# Fitting a helical minibinder to a DUF6933 domain

The site on this DUF6933 domain-containing protein from Bacteroidota poses a mixed chemical problem. Tryptophans, tyrosines and a methionine lie among histidines and charged groups, spread over helices and loops. A binder has to cover the greasy patches without stranding the polar atoms beside them.

Target sequence: MSTPIHTSKKLEKLVKRLIVADHNYEHGMLGKWNATIFYVDRKKCWLISNARTQYNVILPDITSKDLKNIDNIFCETLYGQLLYDGIITDFDKLCNIIGNLIFLPTDNDRKTTGFQNHRIADLEWWKHEFGSLENMPFKDLTNRLNYSPIHIGESHKMSDYTDAIKEMKKLLN

Starting binder, 79 residues: MKREDREKIRKEILESIKKLLKAITEAIKHFDSESADIIKRFIKRVKFALSSKNIDYLLYTLYELEFMLKVLEREIAKQ

All structures and outcomes here are computed, so every statement about binding is a prediction from a modeled interface, not a measurement.

The binder meets the target with its second and third helices. Residues numbered above 100 belong to the target, and the others named here to the binder. Each candidate is made from, and compared with, the best design so far, called the parent sequence.

## Phenylalanine at 39, arginine at 67, tryptophan at 75

The first candidate has phenylalanine in place of Ile39, arginine in place of Phe67 and tryptophan in place of Glu75. Ile39 and Glu75 rest against the target's Met158, with Glu75 hydrogen-bonding to its backbone, while Phe67 lies on His151 and His156.

With these replacements introduced, predicted affinity falls sharply, and the parent sequence stays. No reliable complex emerges. Crowding around Met158 and loss of the Phe67 ring are both plausible causes.

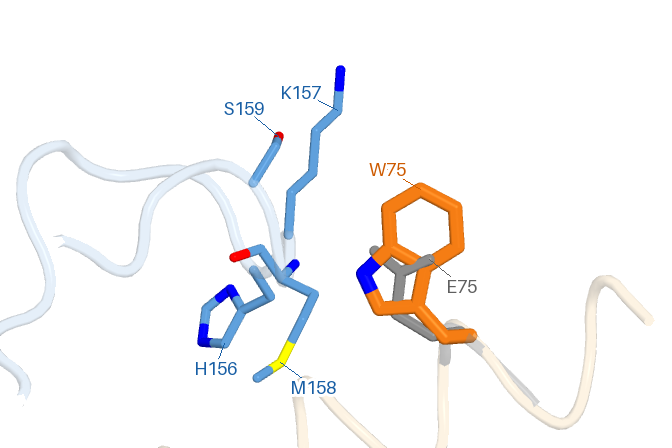
Tryptophan in place of Glu75, laid onto the parent's pose near His156, Lys157 and Met158, with the old side chain gray, the new one orange and target residues blue. Here and below, any dashes link polar atoms that lie close in one sampled model; the text follows the consensus of the predictions, so the two can differ.

## Threonine at 60, proline at 74, glutamine at 75

Here threonine goes in place of Tyr60, which contacts the target's His118, proline in place of Arg74, which grazes His156, and glutamine in place of Glu75, beside Met158.

The modeled complex suggests that binding hardly changes, so the parent is kept. Thr60 still reaches His118, but positions 74 and 75 lose steady contact. Proline disturbs helices, and is perhaps tolerated because it falls near the chain's end.

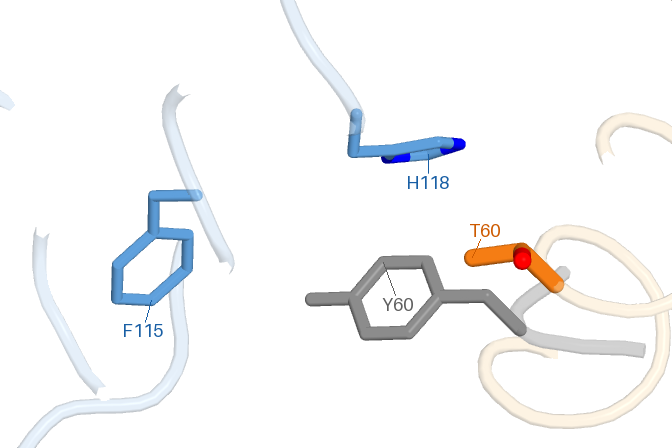
Threonine in place of Tyr60, with the target's Phe115 and His118.

## Methionine at 60, threonine at 67, leucine at 71

This candidate puts methionine in place of Tyr60, threonine in place of Phe67 and leucine in place of Val71. The two rings cover target histidines, and Val71 nestles against His156, Lys157, Met158 and Tyr161.

The prediction is severely impaired binding, with no dependable pose, and the parent stands. Phe67 is missing here as in the first candidate, which suggests its ring matters, though leucine may also fit poorly at 71.

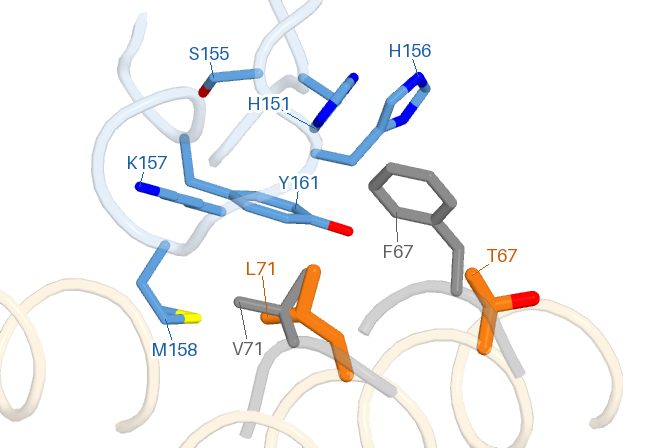
Leucine in place of Val71 and threonine in place of Phe67, near the target's His151, His156, Met158 and Tyr161.

## Lysine at 51, tyrosine at 61

Next come lysine in place of Ser51, which only brushes the target's Trp125, and tyrosine in place of Thr61, which has no steady partner.

Predicted affinity stands far above that of the parent, and this becomes the new parent sequence. Lys51 lies against Trp125, and Tyr61 hydrogen-bonds to Asp122. The binder's Arg45 also gains contact with Trp126 and a hydrogen bond to the Arg144 backbone. Both longer side chains probably bridge gaps, lysine offering its methylenes to the indole and tyrosine its hydroxyl to the carboxylate, but their contributions cannot be separated.

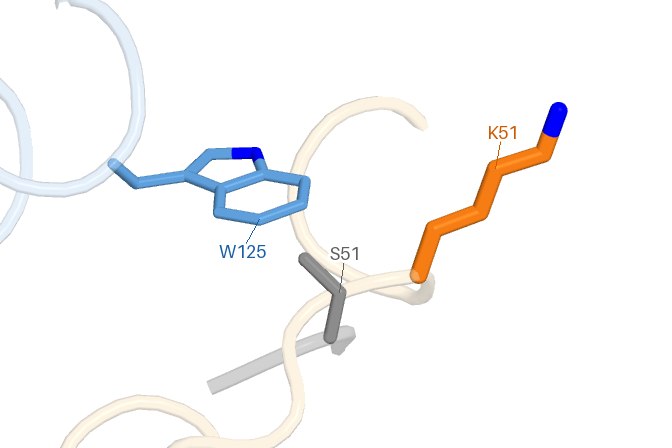
Lysine in place of Ser51, beside the target's Trp125.

## Isoleucine at 41, methionine at 75

Isoleucine goes in place of Arg41 and methionine in place of Glu75, the neighbor of Met158. Arg41 lies on the target's Tyr147 and Pro149, hydrogen-bonds to the Tyr147 backbone and forms a salt bridge with Asp163.

This pair appears in the model to impair binding badly, leaving no credible pose, and is dropped. Arg41 is the likelier loss: isoleucine cannot supply its polar interactions, whereas an earlier candidate tolerates losing the contacts at 75.

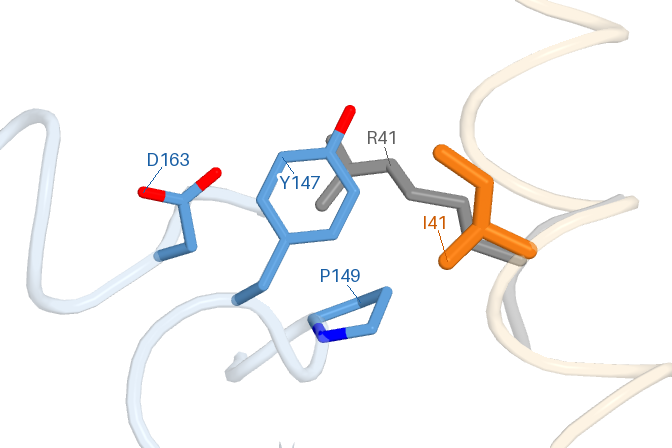
Isoleucine in place of Arg41, laid onto the parent's pose beside Tyr147, Pro149 and Asp163.

## Methionine at 60

Now methionine in place of Tyr60, the ring against the target's His118, is tried alone.

In its presence, predicted binding is enhanced, and the replacement is carried forward. Met60 keeps the His118 contact, and the binder's Glu64 gains a hydrogen bond to that histidine, although Lys78 now approaches the like-charged Lys157. A slim, flexible chain may let this region settle while still covering the histidine. The third candidate's collapse therefore probably comes from position 67 or 71.

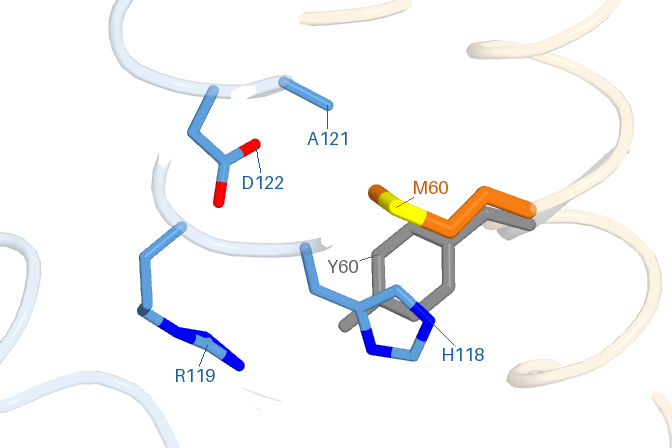
Methionine in place of Tyr60, with the target's His118, Arg119, Ala121 and Asp122.

## Histidine at 48, leucine at 68, asparagine at 74

This candidate has histidine in place of Phe48, leucine in place of Met68 and asparagine in place of Arg74. Phe48 sits on the target's Trp125 and Trp126, Met68 sits on Tyr161, and Arg74 skims Ser155 and His156.

With these introduced, predicted affinity holds steady, and the parent is unchanged. His48 adds hydrogen bonds to Trp125 and Glu129 but leaves Trp126. Leu68 keeps Tyr161, and Asn74 has no lasting partner. Polar gains may simply offset lost packing.

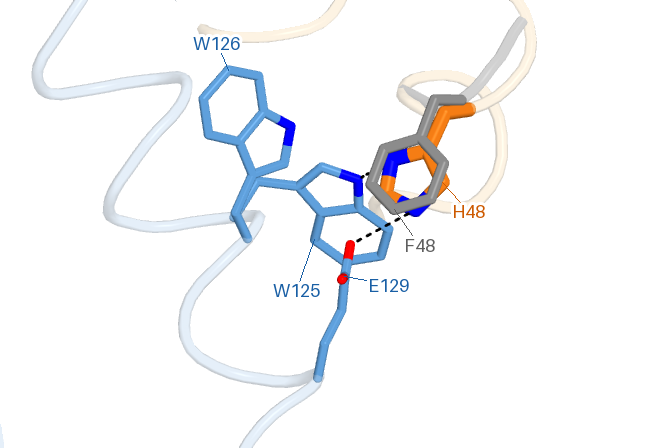
Histidine in place of Phe48, with the target's Trp125, Trp126 and Glu129.

## Glutamine at 75

Glutamine in place of Glu75 removes the charge from a residue that touches the target's Met158 and bonds to its backbone.

The modeled complex suggests essentially the same binding, so the parent remains. Gln75 preserves both interactions and also touches Lys157. An amide can evidently do this job as well as a carboxylate.

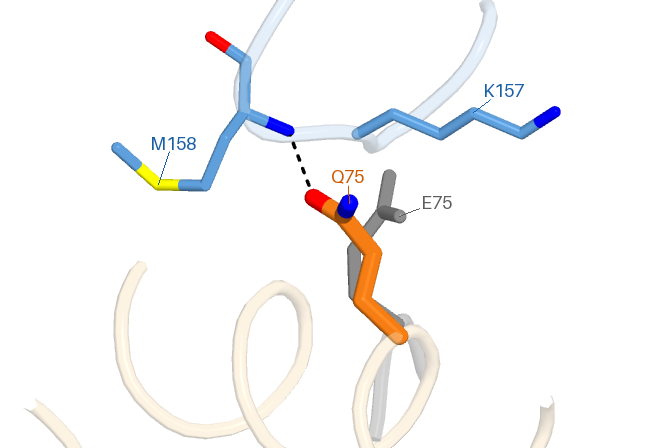
Glutamine in place of Glu75, beside the target's Lys157 and Met158.

## Glutamate at 8

Glutamate in place of Lys8 reverses a charge on the binder's first helix, at a position with no steady target contact.

The model indicates unaltered binding, and the replacement is not kept. Glu8 also stays clear of the target, presumably too distant for its charge to matter.

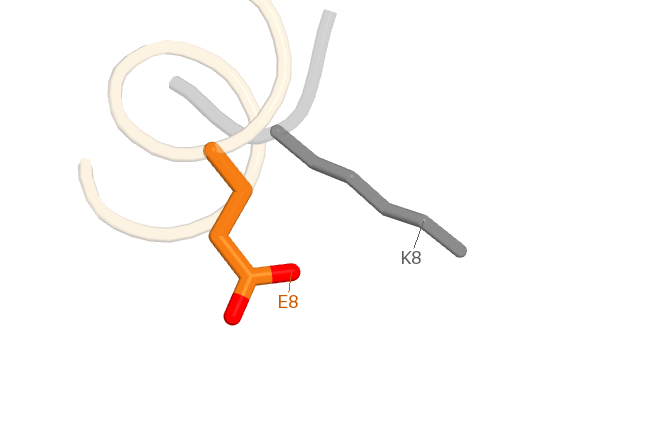
Glutamate in place of Lys8, with no target residue close enough to draw.

## Histidine at 48, aspartate at 64, alanine at 72

Histidine in place of Phe48, on the target's tryptophans, now accompanies aspartate in place of Glu64, which bonds to His118, and alanine in place of Leu72, which contacts Met158.

Predicted affinity stands above the parent's, and all three pass into the new parent sequence. His48 again hydrogen-bonds to Trp125 and Glu129, while Asp64 and Ala72 scarcely reach their old partners. The binder's Met68 gains Met158, Ile38 shifts from Met158 to Thr162, and Phe67 and Val71 leave His156. Trimming may allow better seating, but the contacts do not single out a cause.

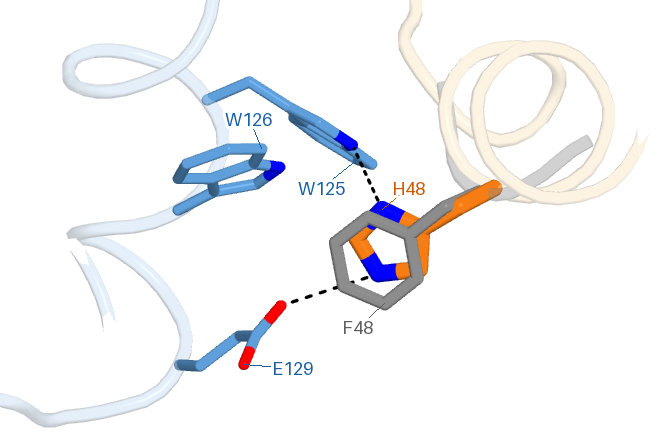
Histidine in place of Phe48, facing the target's Trp125, Trp126 and Glu129.

## Threonine at 42

Threonine goes in place of Phe42, which makes only glancing contact with the target's Pro149.

In the model this appears to leave binding unaffected, and the parent is retained. Thr42 grazes Pro149 too, so the ring probably adds little to the interface.

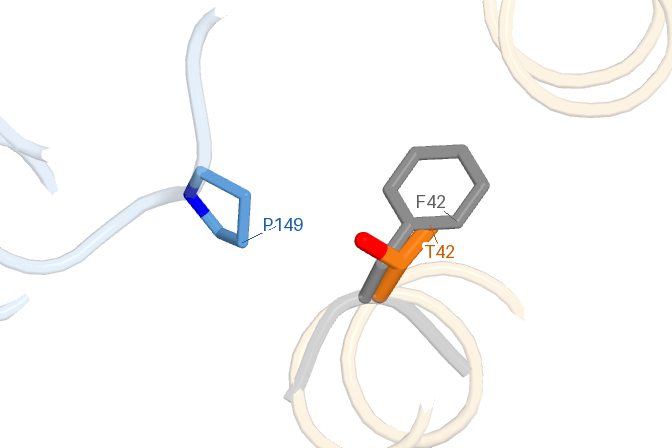
Threonine in place of Phe42, near the target's Pro149.

## Leucine at 57, arginine at 72

This candidate carries leucine in place of Tyr57 and arginine in place of Ala72. Tyr57 fits against the target's Ala121, Asp122 and Trp125 and hydrogen-bonds to Asp122, while Ala72 is just within reach of Met158.

In their presence, predicted binding is greatly diminished, no convincing pose forms, and the parent stays. Leucine lacks both ring and hydroxyl, though a long, charged arginine near Met158 could also be responsible.

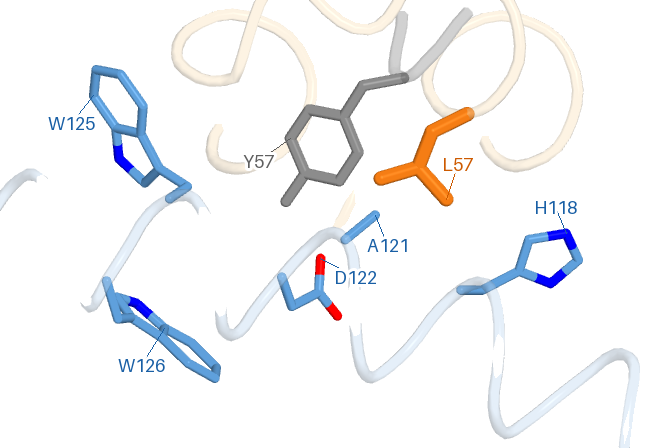
Leucine in place of Tyr57, with the target's Ala121, Asp122 and Trp125.

## Glutamine at 34, tryptophan at 57

Glutamine goes in place of Glu34, which forms a salt bridge with the target's Lys166, and tryptophan in place of Tyr57, the partner of Asp122 and Trp125.

With the pair introduced, predicted affinity drops steeply, and neither is kept. Gln34 hardly meets Lys166. Trp57 lies on Ala121 and Glu124, having lost Asp122 and Trp125. An aromatic ring alone seems insufficient at 57, although the broken salt bridge clouds that inference.

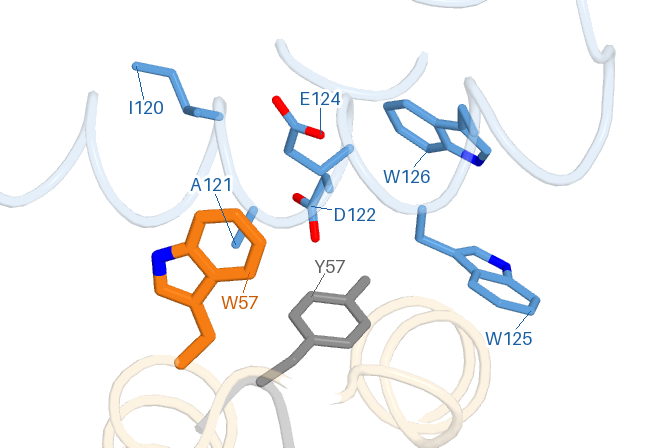
Tryptophan in place of Tyr57, with the target's Ala121, Asp122, Glu124 and Trp125.

## Serine at 34, phenylalanine at 45, glutamine at 74

Here we have serine in place of Glu34, the partner of Lys166, phenylalanine in place of Arg45, and glutamine in place of Arg74, at the fringe of His156. Arg45 touches the target's Trp126 and hydrogen-bonds to Ser148 and the Arg144 backbone.

The modeled complex suggests no real change in binding, and the parent continues. Phe45 spreads over Trp126, Arg144, Ser148 and Pro149, perhaps trading hydrogen bonds for packing, while Gln74 makes no steady contact. Ser34 gives up the salt bridge, which points toward Trp57 as the previous candidate's main problem.

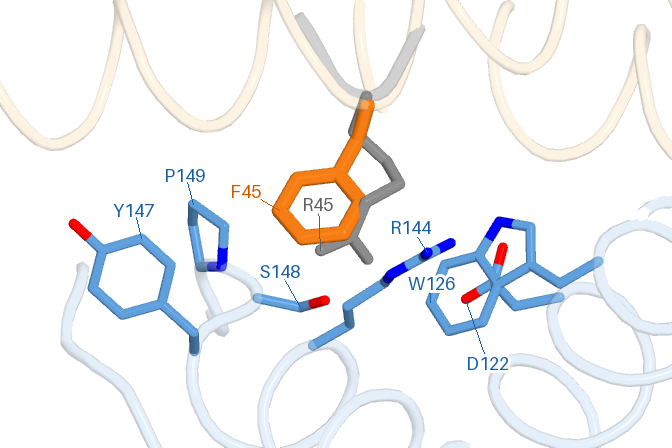
Phenylalanine in place of Arg45, among the target's Trp126, Arg144, Ser148 and Pro149.

## Isoleucine at 52, tryptophan at 60

Isoleucine goes in place of Ser52, a loop residue against the target's Trp125, and tryptophan in place of Met60, which covers His118 and Ala121.

The model gives heavily impaired binding, so the parent holds. Ile52 still touches Trp125, and Trp60 leaves Ala121 to lie on Phe115 and His118. The binder's Arg45 loses Trp126 and Arg144 and nears the like-charged Arg119. Added bulk at either position may push the binder out of register.

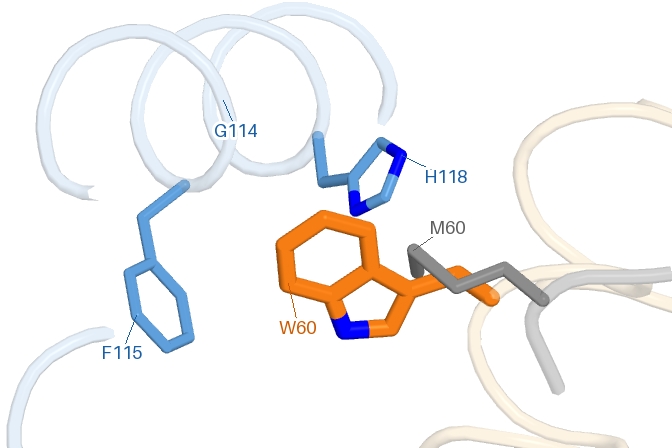
Tryptophan in place of Met60, with the old binder laid onto the new pose near Phe115 and His118.

## Tyrosine at 31, valine at 38, aspartate at 75

This candidate has tyrosine in place of Phe31, valine in place of Ile38 and aspartate in place of Glu75. Phe31 touches the target's Met158, Ile38 spans Pro149, Tyr161 and Thr162, and Glu75 meets Lys157 and the Met158 backbone.

Predicted affinity stands below that of the parent, which is kept. Tyr31 and Asp75 preserve their contacts, but Val38 reaches only Pro149, and the binder's Arg41 no longer rests on Tyr147. The shorter valine is the likeliest cause, though it is not tested alone.

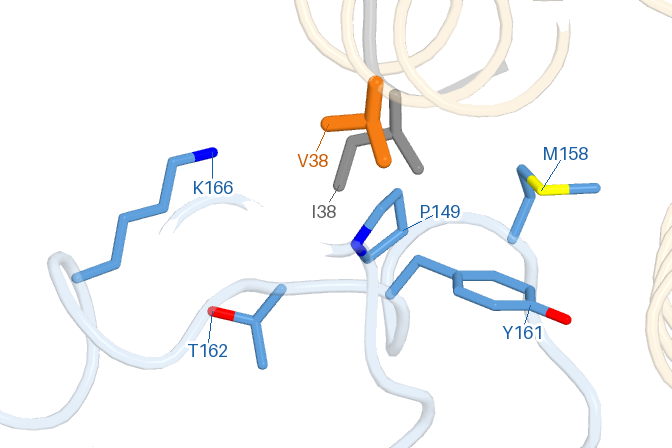
Valine in place of Ile38, with the target's Pro149, Tyr161 and Thr162.

## What this target wants

The best design is the tenth candidate, carrying His48, Lys51, Met60, Tyr61, Asp64 and Ala72. Its interface is modeled with confidence, and its predicted binding is far better than the starting binder's.

Final sequence: MKREDREKIRKEILESIKKLLKAITEAIKHFDSESADIIKRFIKRVKHALKSKNIDYLLMYLYDLEFMLKVAEREIAKQ

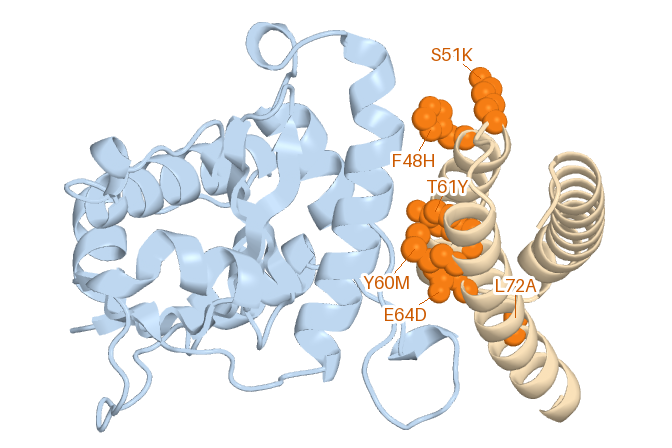
The final complex, with the target pale blue, the binder pale orange and side chains that differ from the start as orange spheres.

Along the target's helix from His118 to Glu129, the predictions favor side chains that combine packing with hydrogen bonding. These are tyrosines at binder positions 57 and 61 for Asp122, lysine at 51 against Trp125, and histidine at 48, although phenylalanine also serves there. Flexible methionine suits position 60, over His118.

On the target's loops, they favor keeping Arg41 for Tyr147 and Asp163, Phe67 on His151, and a close hydrophobic fit from Ile38, Ile39, Met68 and Val71 around Pro149, Met158 and Tyr161. Positions 8, 42 and 74 appear permissive, and position 75 needs no charge.

They argue against replacing Arg41, Tyr57 or Phe67, shortening Ile38, or adding bulk at 52 or 60 or around Met158. Each of these warnings rests on candidates with several replacements, so the blame on any one residue remains an inference.